The target is a DUF2007 domain-containing protein, and its site is an exposed beta strand with the loops that surround it.

The target's sequence is: MPASDPAAGCVAALRATGAEVRETGAFSTEPLGGQGIGLCVAGQEVRVYLYPTPADREAVAARIDPTDPSSLGTSIVEWAGNPKFWQADRIIVLYLGSDPAVESGISSILGPPFARGQGRDPGPNRHSC

The starting design is an 83-residue minibinder: MLRFLRVEADIEYLMVYVEVEIGRRTVVIEGPEENAKGLEGRIYVFARKLGITDPKDYEQFKKRLKEILEEYWKAMKKAAEEQ

In silico complex, binder last:
Amino acid sequence: MPASDPAAGCVAALRATGAEVRETGAFSTEPLGGQGIGLCVAGQEVRVYLYPTPADREAVAARIDPTDPSSLGTSIVEWAGNPKFWQADRIIVLYLGSDPAVESGISSILGPPFARGQGRDPGPNRHSC
Amino acid sequence: MLRFLRVEADIEYLMVYVEVEIGRRTVVIEGPEENAKGLEGRIYVFARKLGITDPKDYEQFKKRLKEILEEYWKAMKKAAEEQ
Repeated sequence: MPASDPAAGCVAALRATGAEVRETGAFSTEPLGGQGIGLCVAGQEVRVYLYPTPADREAVAARIDPTDPSSLGTSIVEWAGNPKFWQADRIIVLYLGSDPAVESGISSILGPPFARGQGRDPGPNRHSC
Repeated sequence: MLRFLRVEADIEYLMVYVEVEIGRRTVVIEGPEENAKGLEGRIYVFARKLGITDPKDYEQFKKRLKEILEEYWKAMKKAAEEQ
């Protein structure tokens, strides 16, 4: 068994901050690929992308424009919300919502997001879970 | 003539995909809104980002995108009725 599972580690670290964390299942990882692990963090949707290696994660992260993450190499994504991306080890974490406690919680574990931008207004409760 | 490599609605994951042959670029729309305000303006922005500048190509792109969004929402409504 691998000595570390960074997605599980992220969940454990979020719980250690006092946040309620529930795993909500898979989501579509296109166009970023990887294994999609959905989370509900303090009632807000958070997405974890898990890659086979840190190098795979680095390659994906390099496609994400740090100031306009609607631009992902040859793909253009209209996100339903304001994307914020974090990365570490073999994972990329995406939060589209606007709850500052969720953003701060993730940042306390992973450091500041490496990319952030604006997307489409998702309407009320889109990211609630 | 604008050629499309992928035009797909996925209601399981709430996505719409349109990929054009020129540059093999893809637009992905997460959680499309029914009857979205400003749709025409957003379609224009997508077309510009894809490098679509010919007016006839723009009209083809707009038509196809609107069609797949309509198919998406028709499928969403049908799924909701079956719950």

Every structure and binding outcome here is computed, and nothing has been measured. At the start, the binder's third strand pairs with target residues T74 to E78, its first helix lies over target I76 and E78, and its other strands reach the target loop around S28. Each step makes one or two swaps in the incumbent, the best binder so far, and swaps carry forward only if they improve on it.

Does V27->T weaken the binder's hold on the target? Yes, the predicted hold is reduced. Binder V27, in the third strand, only grazes target I76. Threonine makes no lasting contact, and the binder sits differently. The two side chains are similar in shape, so the added polarity may unsettle the binder's own packing.

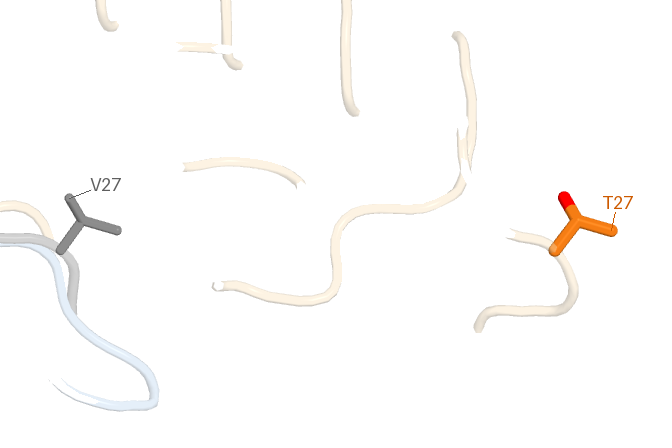
V27->T, with the old binder laid onto the new pose, the old side chain gray and the new one orange; target residues, blue in close-ups, are too distant to appear. Throughout, dashed lines are the polar contacts of just the one model drawn; a bond that most other predictions lack is treated as absent in the text.

What is the expected outcome of Y17->H? Binding is likely comparable, so the incumbent stays. On the binder's second strand, tyrosine hydrogen-bonds to target S28 and rests against target E30. Histidine bonds to that glutamate instead, apparently an even trade.

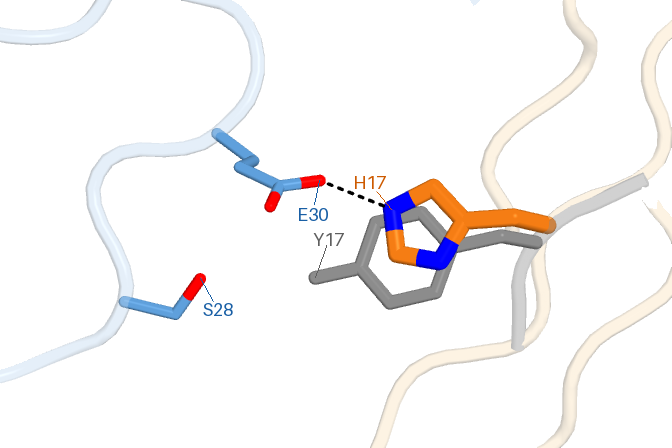
Y17->H beside target S28 and E30.

Is binding better after T26->H and L50->M? No, it is predicted to be worse. Binder T26, in the third strand, makes backbone hydrogen bonds with target T74 and I76. Histidine engages target S75 but gives up the T74 bond. In the first helix, methionine only brushes target I76, where leucine sits snugly. Binder Y17 and V28 also lose contacts, and either swap could be responsible.

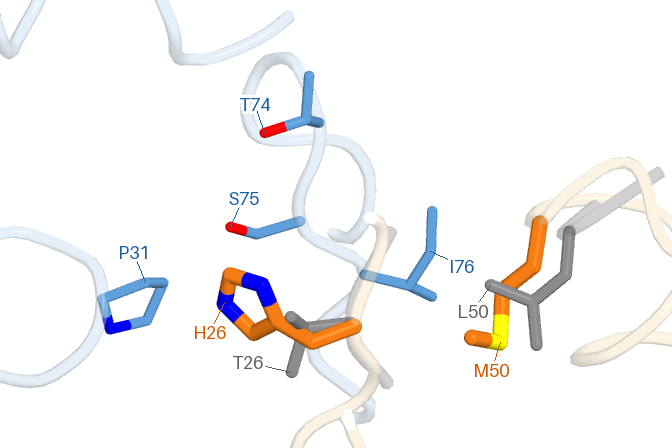
T26->H and L50->M with target P31, T74, S75 and I76.

True or false: with E30->D, the binder falls short of the incumbent? False; it is predicted to bind better, and the swap is kept. This third-strand position retains its salt bridge to target R47 and its backbone bonds to target E78 and R120. Aspartate adds contact with target W79 and a hydrogen bond to the backbone of target A80, though binder L50 leaves target I76. The shorter acid plausibly fits this end of the strand more neatly.

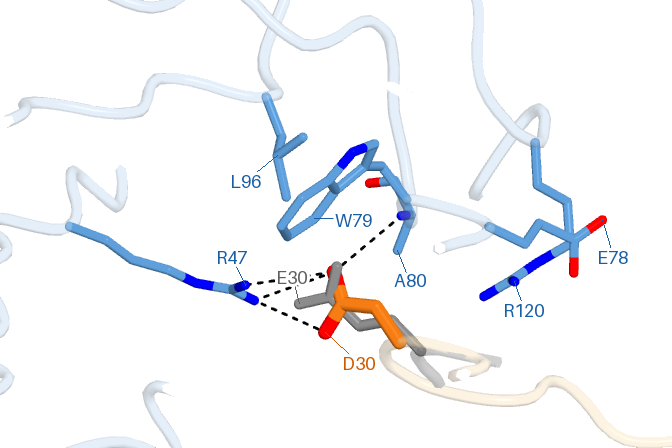
E30->D among target R47, E78, W79, A80 and R120.

Does R42->Y loosen the binder's grip? Yes, the modelled grip is weaker. From the first helix, binder R42 forms a salt bridge with target E78, despite lying near the like charge of target R120. Tyrosine touches both but cannot form the bridge. Arginine's pairing with the acid seems to be worth more than relief from that repulsion.

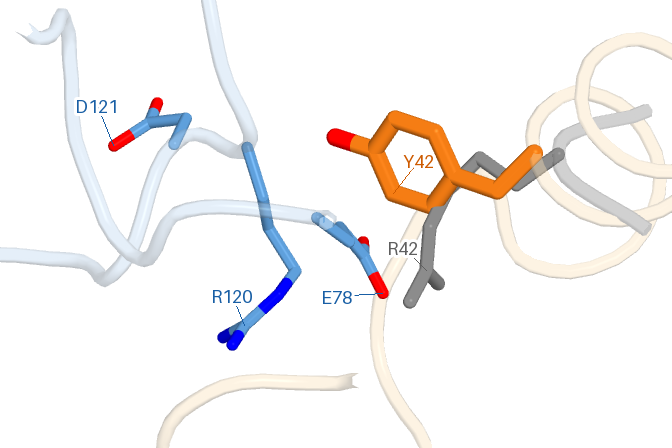
R42->Y with target E78, R120 and D121.

How should D30->Y with E33->R compare with the incumbent? Binding is likely to be severely impaired. Binder D30 pairs with target R47, and binder E33, in the following loop, with target R120. The variant cannot be placed reliably, so its contacts are unknown. Removing both acids from an arginine-rich patch, while adding bulk and positive charge, is a plausible cause.

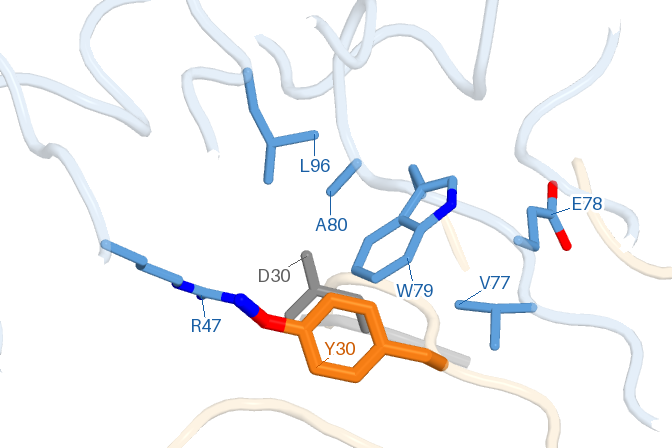
D30->Y with target R47, E78, W79 and A80.

Is binding better after V28->L and F46->K, or not? It is computed to be far worse. Binder V28 pairs its backbone with target I76 and E78 and leans on target V77, while F46 in the binder's first helix covers target E78. No trustworthy pose emerges afterwards. Leucine favors strands less than valine does, and lysine lacks a flat nonpolar face, but their effects cannot be separated.

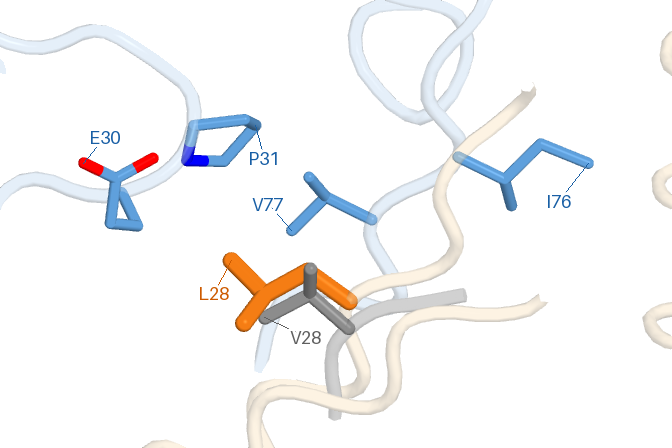
V28->L near target E30, P31, I76 and V77.

True or false: E21->D with I22->R leaves the design binding less well? False; predicted binding is far better, and both swaps join D30 in the incumbent. Neither of these binder loop positions holds a contact with the target, before or after. Elsewhere, binder E12 settles against target S28 and hydrogen-bonds to it, while binder R6, Y13 and M15 lose contacts with that target loop. An indirect adjustment of the binder's sheet is possible, but the contacts do not explain so large a gain or show which swap matters.

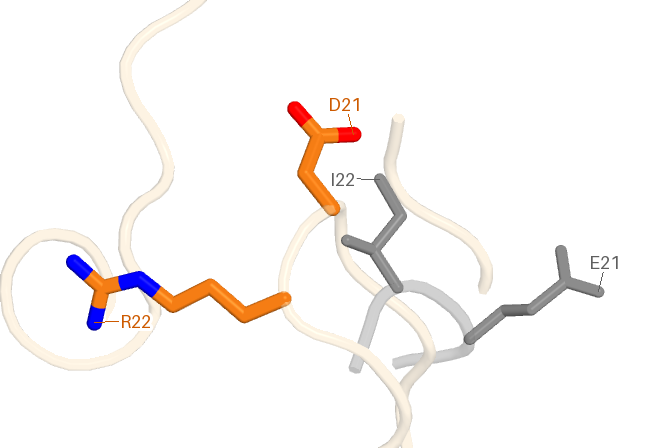
E21->D and I22->R, with the old binder laid onto the new pose and no target residue near enough to draw.

Do N35->W and R42->K reduce the hold on the target? Yes, the predicted hold drops sharply. Binder loop residue N35 only skims target R120 and D121, while binder R42 bridges to target E78. The variant's placement is uncertain. Lysine keeps the charge but lacks arginine's broad hydrogen-bonding tip, and tryptophan may crowd the loop; either could be the cause.

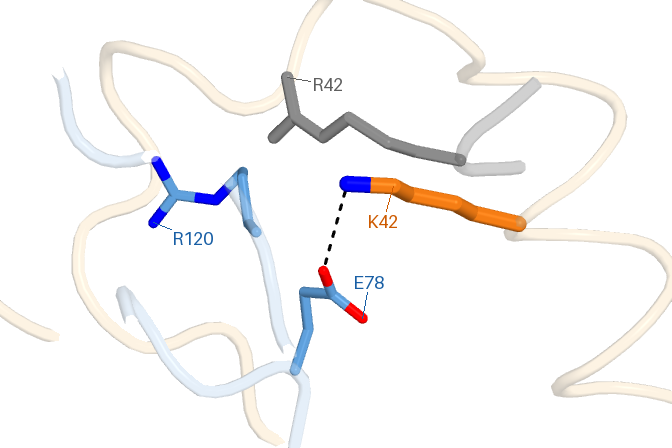
R42->K with target E78 and R120.

What should we expect from E12->L and E33->L? Binding is likely much poorer. In the incumbent, these binder loop glutamates hydrogen-bond to target S28 and form a salt bridge with target R126, respectively. Leucine can do neither: L12 just grazes the target, and L33 loses steady touch with it. Binder K37 also loses its bridge to target D121. These edges of the site appear to prefer polar partners.

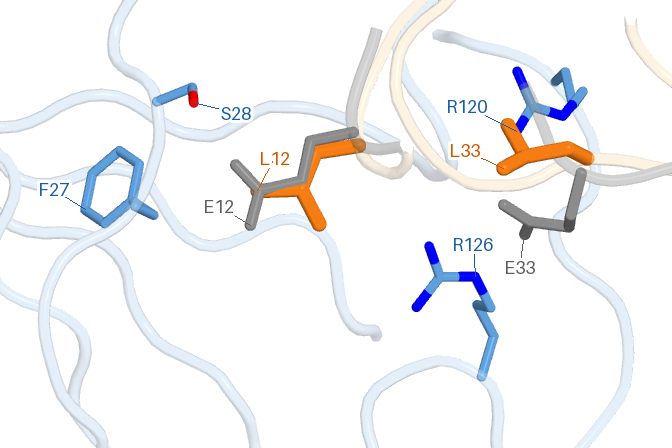
E12->L and E33->L with target F27, S28, R120 and R126.

Does binding improve with R25->N and I29->K? No, it is predicted to be far worse. In the binder's third strand, R25 lies against target T74, and I29 is in faint contact with target E78 and R120. The variant finds no dependable pose. A charge at position 29 may disrupt nonpolar packing, though that swap is not tested alone.

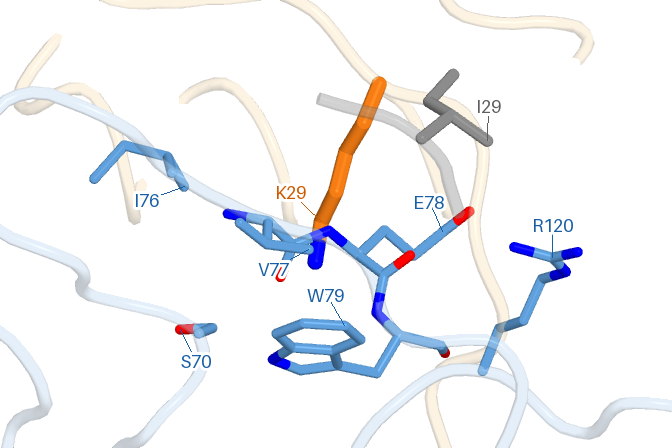
I29->K, with the variant laid onto the earlier design's pose, near target I76, V77, E78 and R120.

True or false: D30->E with G31->N binds less well than the incumbent? True, and by a wide predicted margin. Glutamate keeps the bridge to target R47, and asparagine, in the next binder loop, keeps glycine's backbone bond to target R120. The losses lie farther off, between binder E12 and target S28 and between binder K37 and target D121. Glycine may permit a turn that suits the site, but the local contacts do not account for the drop.

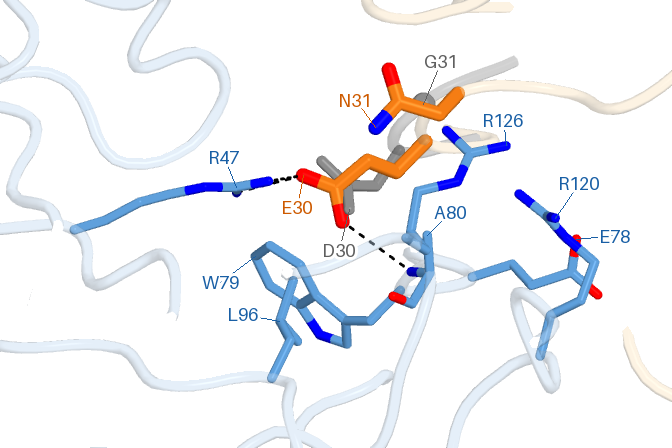
D30->E and G31->N among target R47, E78, W79, A80 and R120.

Does Y13->N weaken the binder's hold? Yes, the computed hold is much weaker. On the binder's second strand, the tyrosine ring lies across target S28 and E30. Asparagine hardly reaches them, and neighboring binder E12 loses a hydrogen bond to target S28. The ring probably both covers this target loop and steadies its neighbor.

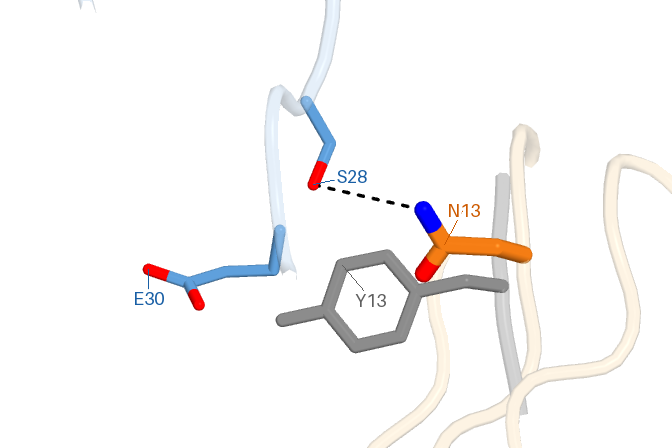
Y13->N beside target S28 and E30.

Where are D30->V and E33->K expected to leave binding? Far below the incumbent's. Valine preserves the backbone bonds to target E78 and R120 but loses the bridge to target R47 and the bond to target A80. Lysine forfeits the bridge to target R126. Strand pairing alone seems insufficient when the binder stops offering acids to these arginines.

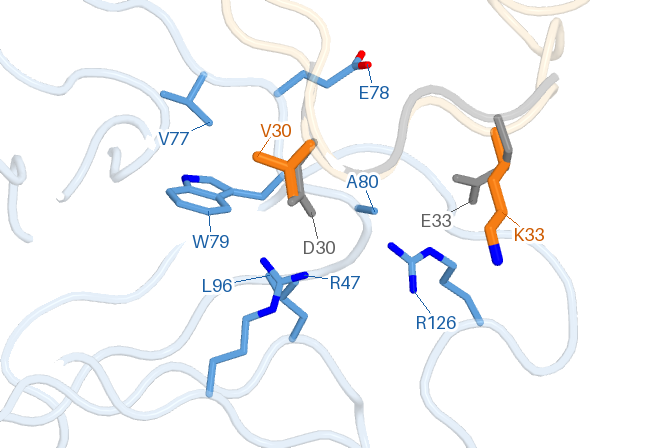
D30->V and E33->K with target R47, E78, W79, A80 and R126.

Is binding better after D30->E alone? No, it is modelled as worse. Glutamate keeps aspartate's contacts and even adds a salt bridge to target R126, while binder R42 sits less closely against target E78. The contacts give no clear reason, but the result agrees with the earlier preference for the shorter acid. The larger drop when G31->N accompanies this swap suggests that losing the glycine has its own cost.

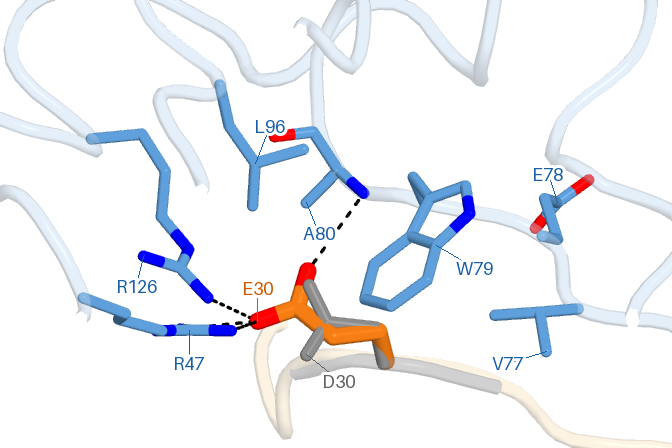
D30->E with target R47, E78, W79, A80 and R126.

True or false: with Y13->F and V28->I, the binder no longer matches the incumbent? True; it is predicted to bind far less well. Phenylalanine, lacking the hydroxyl, stays on target S28 but loses target E30. Isoleucine keeps valine's backbone bonds and its contacts with target P31 and V77, while binder E33 lies less snugly on target R126. These modest changes leave the size of the loss unexplained, and neither swap can be singled out.

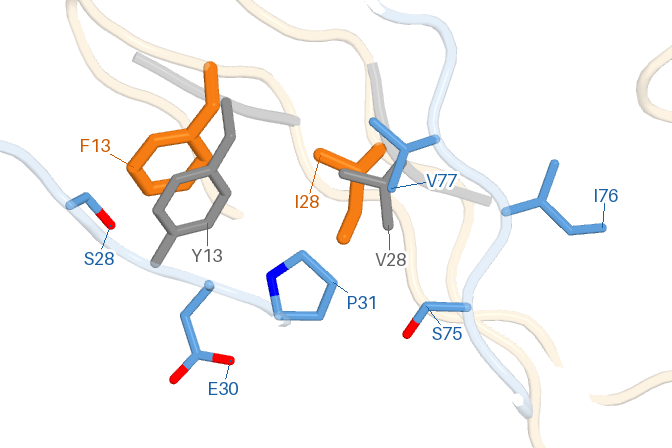
Y13->F and V28->I with target S28, E30, P31 and V77.

Do V7->T and Q60->E loosen the grip on the target? Yes, the predicted grip is reduced. Binder position 7 is in the first strand and position 60 in the second helix, and neither maintains target contact in either design. Binder I29 even gains contact with target E78. The interface offers no explanation, so the cost may lie within the binder's fold.

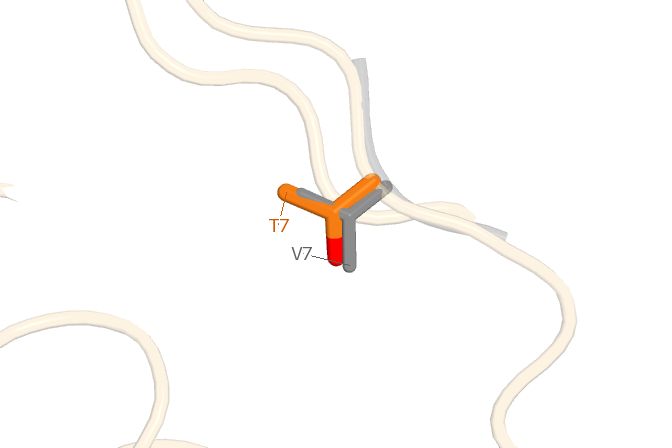
V7->T, with no target residue close enough to show.

What is the expected effect of V27->S? Binding is likely to be greatly impaired. Binder V27 has only a glancing contact with target I76, yet with serine the complex cannot be modelled with confidence. Threonine adds polarity here and does worse, while serine also removes the branching and does far worse. This suggests that valine supports the pairing strand from within the binder.

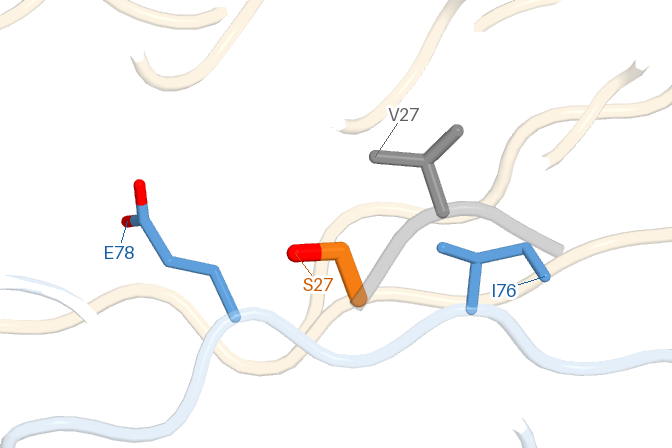
V27->S, with the variant laid onto the earlier design's pose, near target I76 and E78.

Is binding better with R25->K and T26->I, or not? Not better; the prediction is worse. On the binder's third strand, lysine still meets target T74, and isoleucine retains the backbone bonds to target T74 and I76 and the contact with target S75. Binder R42 loses some contact with target E78, but nothing at the swapped positions explains the result.

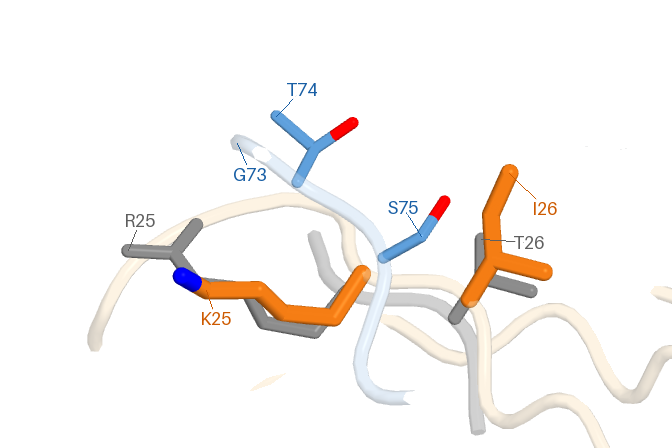
R25->K and T26->I beside target G73, T74 and S75.

The best design overall carries E21->D, I22->R and E30->D. It is predicted to bind far better than the start, and its interface is modelled with confidence.

Its sequence is: MLRFLRVEADIEYLMVYVEVDRGRRTVVIDGPEENAKGLEGRIYVFARKLGITDPKDYEQFKKRLKEILEEYWKAMKKAAEEQ

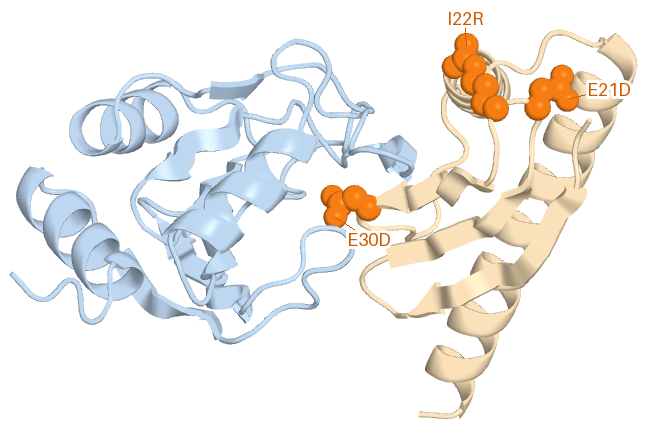
The whole final complex, with the target pale blue, the binder pale orange and the side chains that differ from the start as orange spheres.

The predictions favor a binder that pairs a strand with target T74 to E78 through its own T26, V28 and D30, probably supported by a nonpolar V27. At binder position 30 they prefer a short acid facing target R47, followed by glycine. Around that strand, they favor complementary charges: binder E33 with target R126, binder K37 with target D121, binder R42 with target E78, and binder K49 with target D68. Binder F46 supplies a ring over target I76 and E78, while the binder's polar E12 and aromatic Y13 hold the target's S28 loop. Binder D21 and R22 are favored as a pair, although they lie off the interface.

Many of these preferences rest on paired swaps, and those for binder K37 and K49 on modelled contacts alone. Within those limits, the predictions argue against replacing the binder's interface acids with nonpolar or positive residues, putting polar side chains at its position 27, shrinking its Y13 or giving up its R42. They also warn against assuming that a similar side chain with the same contacts will do equally well.